User: The target is a phage tail assembly chaperone from Vallitalea guaymasensis, possibly just one domain of it: MENKSILDILLETDINKISELSKTTVEINRLSKVLGEKLILDIRALTSQELEIIEGDNIYEKYIIKAVTIEGKKLTDPILLNKFNIKDPLKIVNKLFNAGEIFNLYKKISSLSGFDEESVKEIKN

The starting design is an 81-residue minibinder: SRAKREAIFRRARRSYRRLIRFLRRRGASPEILRIVRRDYRAIVRRYRRASGRLRVSLLLHAVSYAIAQLQTNAFELLAAQ

Where do they meet?

Reply: The binder's third helix lies along a largely helical site that includes the target's Leu51, Ile59, Tyr63, Phe103, Tyr106 and Phe115. Charged target residues such as Glu55, Lys107 and Glu117 also make contact. All structures and effects here come from computation, not experiment. Each variant is compared with the working design, the best one so far.

User: Is the R46I+S57V variant going to bind the target worse?

Reply: Yes, it is predicted to. The binder's Arg46, in helix 2, forms a salt bridge with the target's Glu117, which isoleucine cannot replace. Val57 rests against the target's Glu52 as serine does. The lost charge pair is the likelier cause, though neither substitution is tested alone.

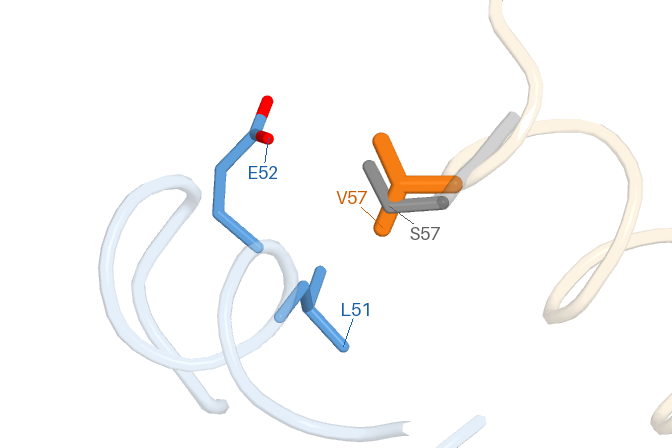
S57V beside the target's Leu51 and Glu52, with the old side chain gray, the new one orange and target residues blue. These views use one predicted model apiece and draw its polar contacts as dashes; the description keeps to bonds found in a majority of the models.

User: I only have budget for variants that improve binding. Does L60M+A62M qualify?

Reply: It doesn't; predicted binding is flat. In helix 3, Met60 keeps the target's Ile59 but trades Glu55 for Ile54, while Met62 meets the target's Phe115 as alanine does. Polar contacts appear elsewhere, but the binder's His61 loses a hydrogen bond, so the changes may cancel.

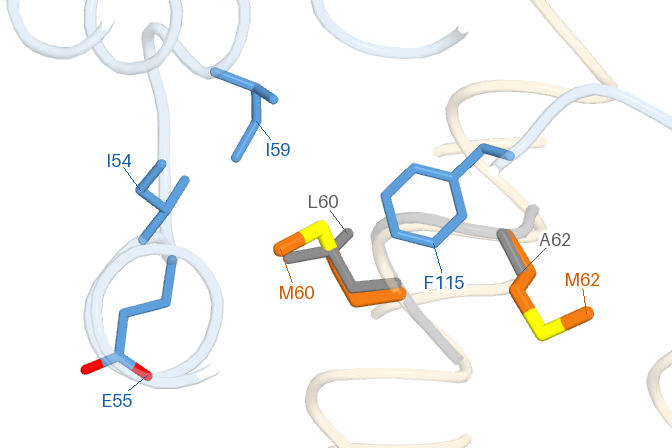
L60M+A62M with the target's Ile54, Glu55, Ile59 and Phe115.

User: Is binding lost with L60F?

Reply: No, the prediction is a gain, and this becomes the working design. Phenylalanine lies against the same target residues as leucine, Glu55 and Ile59. The contacts alone don't explain the gain, though a broad ring may cover that surface better.

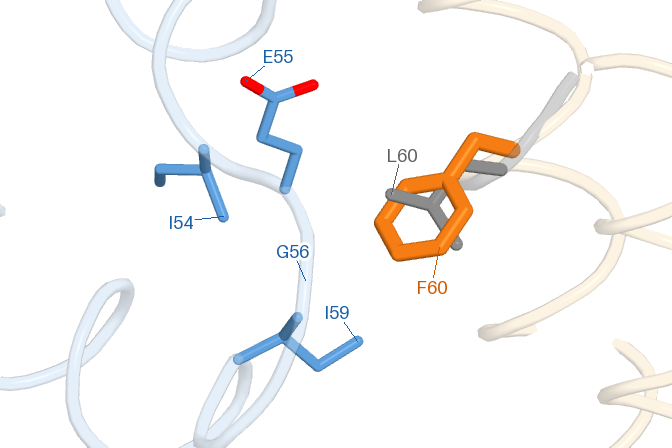
L60F with the target's Ile54, Glu55, Gly56 and Ile59.

User: Will H61M bind worse?

Reply: Yes, far worse in the prediction. The binder's His61 nestles among the target's Leu51, Ile54, Tyr63 and Phe115, hydrogen bonding to Tyr63 and to the backbone of Leu51 and Ile54. With methionine, the binder can no longer be placed reliably. This pocket seems to need a ring with polar atoms, which a flexible hydrophobic chain cannot imitate.

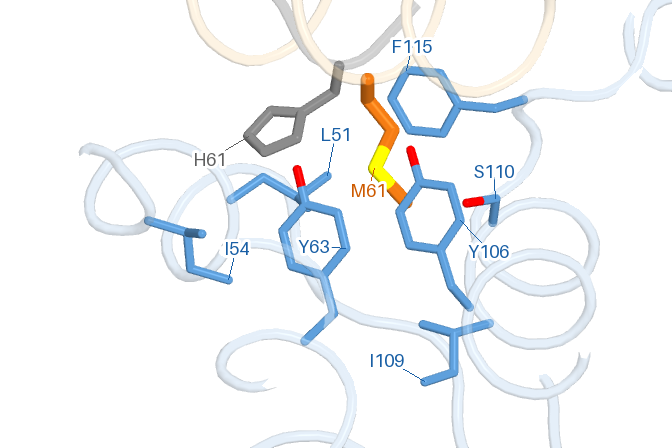
H61M among target residues including Leu51, Ile54, Tyr63 and Phe115.

User: Does R46W+S64E earn a place in my budget?

Reply: It doesn't; predicted binding goes down. Trp46 gives up the salt bridge to the target's Glu117 and finds no lasting partner. In helix 3, Ser64 grazes the target's Ile59 and Tyr106, whereas glutamate grazes only Tyr106 and brings charge to a hydrophobic patch. Either substitution could be responsible.

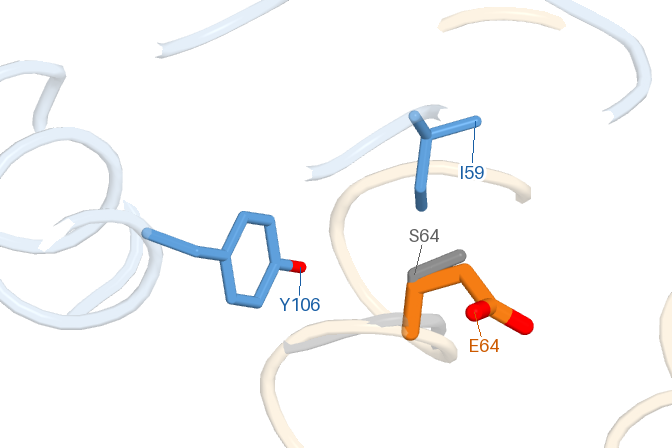
S64E near the target's Ile59 and Tyr106.

User: Do we lose binding with S64P?

Reply: Yes, computed binding declines. Proline only brushes the target's Tyr106, and the binder's His61 loses its hydrogen bond to the target's Ile54 backbone, despite new contacts elsewhere. Proline lacks the amide hydrogen a helix needs, so it may distort this stretch.

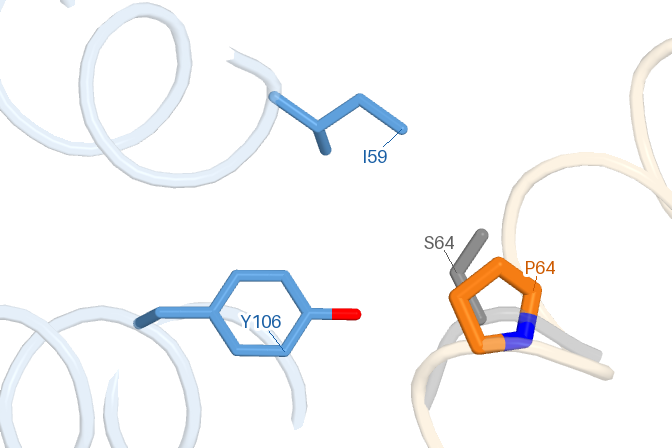
S64P near the target's Ile59 and Tyr106.

User: Is Q71E going to bind worse?

Reply: No, about equally by prediction. The binder's Gln71, further along helix 3, leans on the target's Phe103, while glutamate only skims Phe103 and Tyr60. That contact appears to matter little. The working design still carries only L60F.

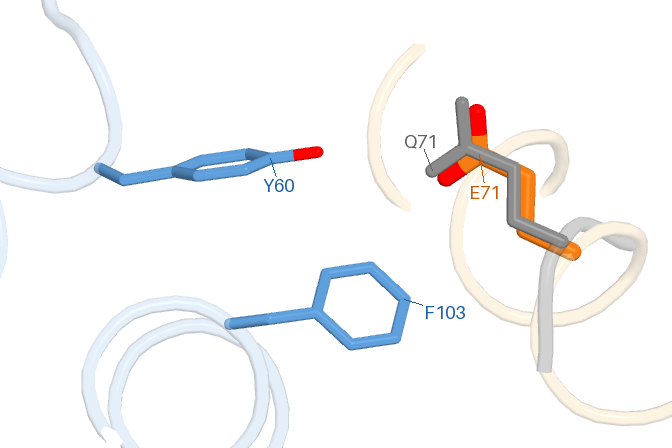
Q71E with the target's Tyr60 and Phe103.

User: Does T72W qualify as an improvement?

Reply: It doesn't; modelled binding falls. The binder's Thr72, in helix 3, hydrogen bonds to the target's Lys107. Tryptophan exchanges that bond for packing against the target's Gly100 and Phe103, and the binder's Ala68 loses touch with Phe103. The bulk seems a poor substitute for a small hydroxyl group.

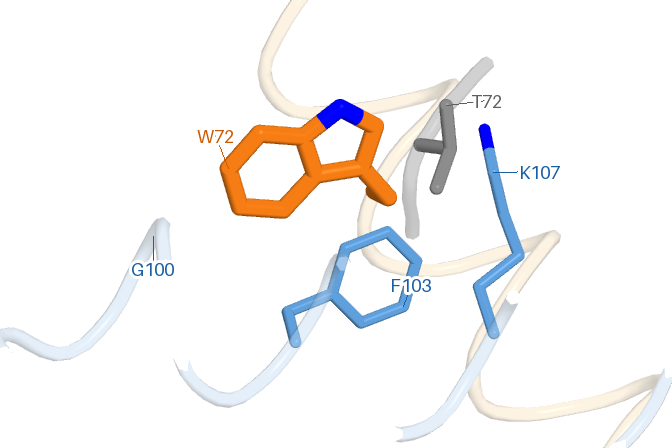
T72W with the target's Gly100, Phe103 and Lys107.

User: Is binding lost with S64F?

Reply: No, it is predicted to rise, and S64F joins the working design. Where serine hardly reaches the target, phenylalanine packs against its Ile59, Tyr60 and Tyr106, apparently filling a hydrophobic gap. The binder's Tyr65 also gains packing on Tyr106 and a hydrogen bond to the target's Asp116, and the binder's Arg11 now bonds to the target's Gly56 backbone.

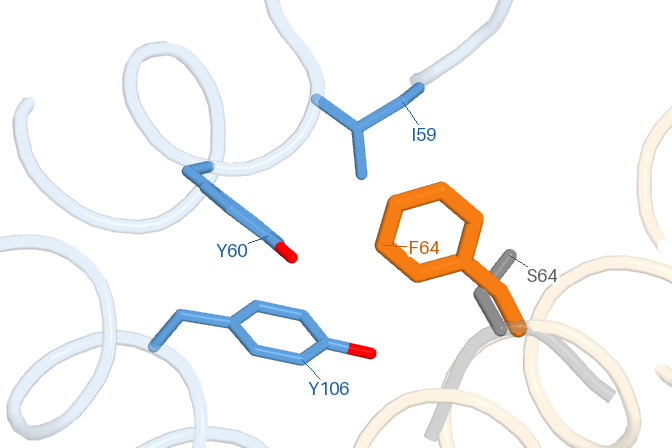
S64F with the target's Ile59, Tyr60 and Tyr106.

User: Will R24K bind worse?

Reply: No, predicted binding is about equal. Position 24, in the binder's first helix, has no stable contact with the target as either residue, and the positive charge is kept.

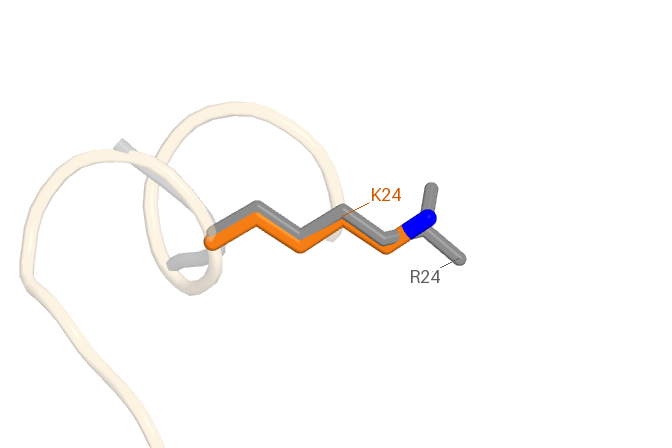
R24K, with no target residue close enough to draw.

User: Is T72S+N73L worth my budget?

Reply: It is; predicted binding goes up, and both substitutions enter the working design. Ser72 keeps threonine's hydrogen bond to the target's Lys107 and adds packing against Lys107 and Phe103, perhaps because a smaller residue lets the helix settle closer. The binder's Tyr65 also packs against the target's Asp116. Neither Asn73 nor Leu73 holds a target contact, but leucine favors helices, so the credit cannot be assigned.

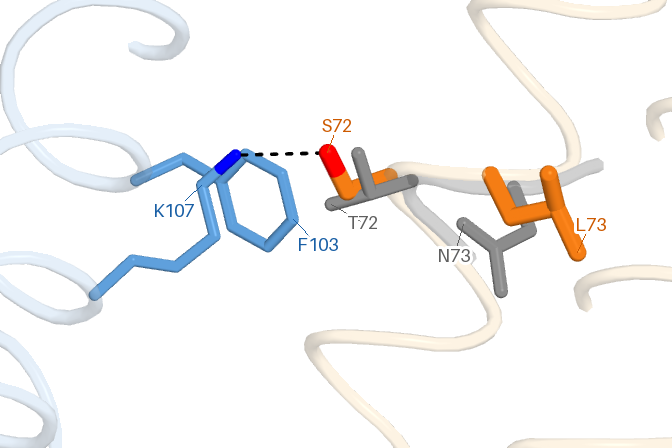
T72S+N73L with the target's Phe103 and Lys107.

User: Is binding lost with R11K?

Reply: Yes, it declines in the prediction. Lysine reaches from helix 1 to make the same hydrogen bond to the target's Gly56 backbone as arginine, so the contacts don't account for the drop.

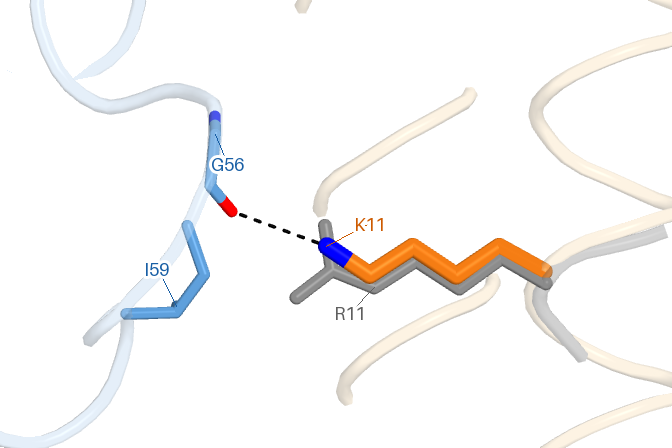
R11K with the target's Gly56 and Ile59.

User: Does A50L+F75D bind worse?

Reply: No, it is computed to bind about equally. Position 50, in helix 2, engages the target neither before nor after. In helix 3, Phe75 packs against the target's Phe103, which aspartate scarcely reaches, and the binder's Ser72 loses that packing too. These contacts seem dispensable.

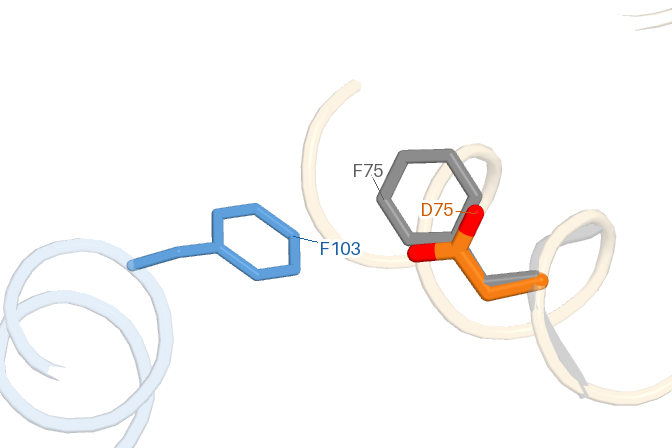
F75D beside the target's Phe103.

User: Does R10A+F75D make the budget?

Reply: It doesn't; predicted binding is flat. Position 10, in helix 1, has no lasting target contact either way. Asp75 and Ser72 both let go of the target's Phe103, again suggesting that this packing contributes little.

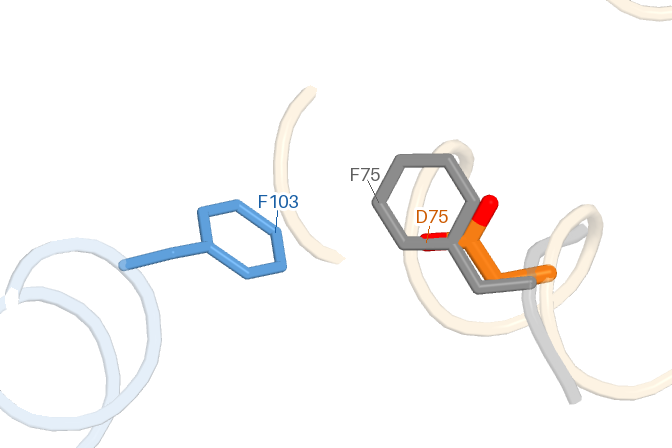
F75D with the target's Phe103.

User: Is binding lost with R18K?

Reply: No, it is expected to be preserved. Neither side chain at this helix 1 position holds on to the target, and the charge is unchanged. The working design stays as it is.

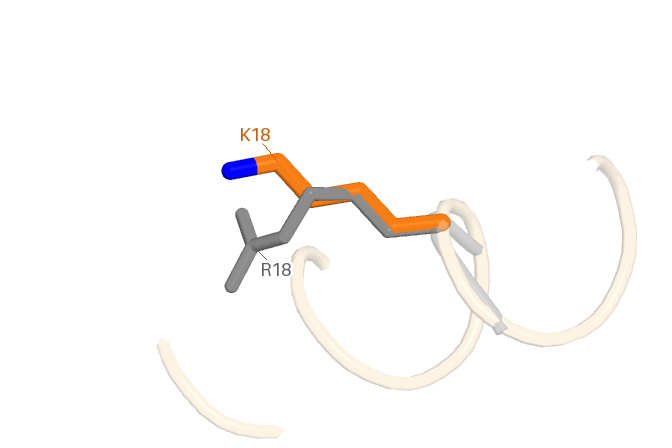
R18K, with no target residue near enough to show.

User: Is R11E going to bind worse?

Reply: Yes, according to the prediction. Glutamate cannot donate arginine's hydrogen bond to the target's Gly56 backbone and makes no stable contact instead. Its charge may also be unwelcome near the target's Glu55 and Asp57. Since lysine also falls short, positive charge alone seems insufficient, and arginine's broad guanidinium group may matter.

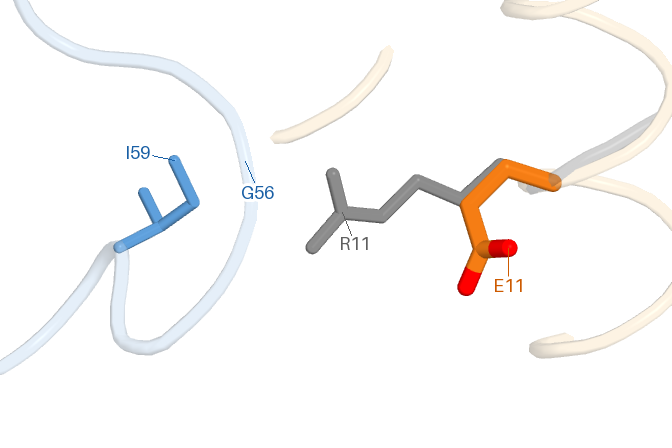
R11E with the target's Gly56 and Ile59.

User: Does F64P+S72T qualify for my budget?

Reply: It doesn't; predicted binding drops sharply. Phe64's packing against the target's Ile59, Tyr60 and Tyr106 shrinks to a glancing touch on Tyr106. Thr72 retains the hydrogen bond to the target's Lys107 but not serine's packing. The binder's His61 also loses its bond to the target's Ile54, and its Tyr65 no longer packs against Tyr106. Proline's earlier showing makes it the main suspect, though both substitutions may contribute.

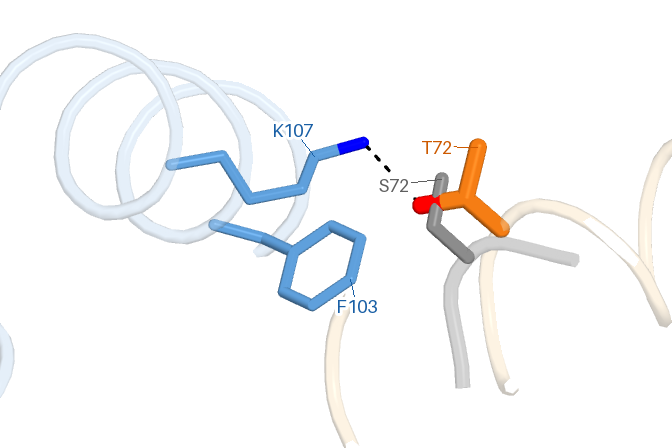
S72T with the target's Phe103 and Lys107.

User: Is binding lost with S72R?

Reply: Yes, the predicted decline is large. Arginine still touches the target's Phe103 but loses serine's packing and hydrogen bond with Lys107, and the binder's Tyr65 loses its bond to the target's Asp116. Like tryptophan, it is probably too big here, and it also puts a positive charge beside a lysine.

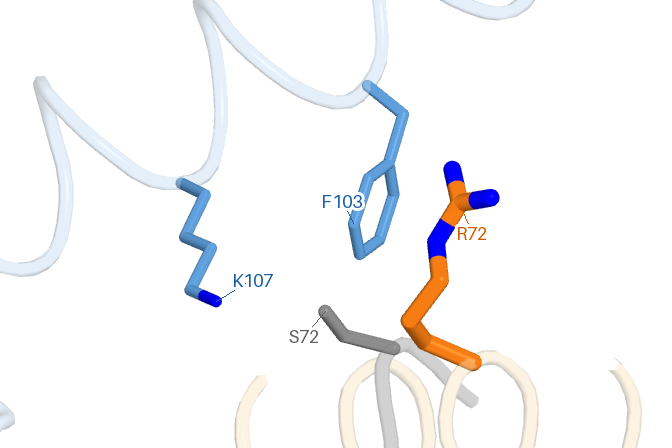
S72R with the target's Phe103 and Lys107.

User: Which design comes out best?

Reply: The one carrying L60F+S64F+T72S+N73L. It is predicted to bind far better than the start, with a confidently modelled interface: SRAKREAIFRRARRSYRRLIRFLRRRGASPEILRIVRRDYRAIVRRYRRASGRLRVSLLFHAVFYAIAQLQSLAFELLAAQ

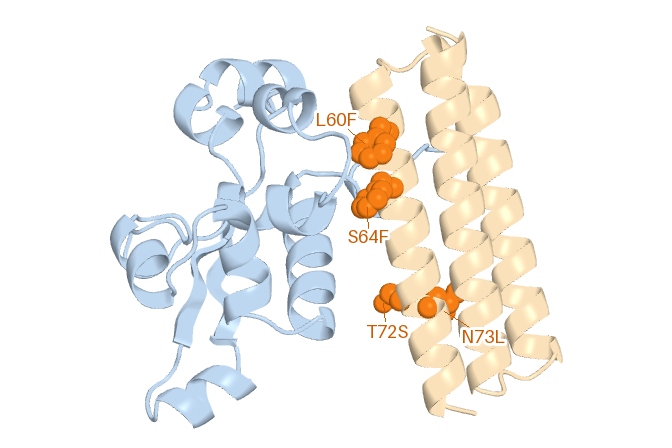
The final complex, with the target pale blue, the binder pale orange and side chains that differ from the start as orange spheres.

User: So what does this target want from a binder?

Reply: The predictions favor an interface carried by helix 3. The binder's His61 supplies hydrogen bonds in the pocket formed by the target's Leu51, Ile54, Tyr63 and Phe115. Phenylalanines at binder positions 60 and 64 cover the target's Ile59, with Phe64 also reaching Tyr60 and Tyr106. The binder's Tyr65, never substituted, spans the target's Tyr106, Phe115 and Asp116. Position 72 suits a small hydroxyl side chain facing the target's Lys107, and serine does best when paired with Leu73.

From the other helices, the predictions favor Arg11 at the target's Gly56 backbone and probably Arg46 opposite Glu117. Binder positions 10, 18, 24, 50, 71 and 75 tolerate the substitutions tried, with no gain. The changes to avoid are methionine at 61, proline at 64, bulky residues at 72, and replacing Arg11, even with lysine.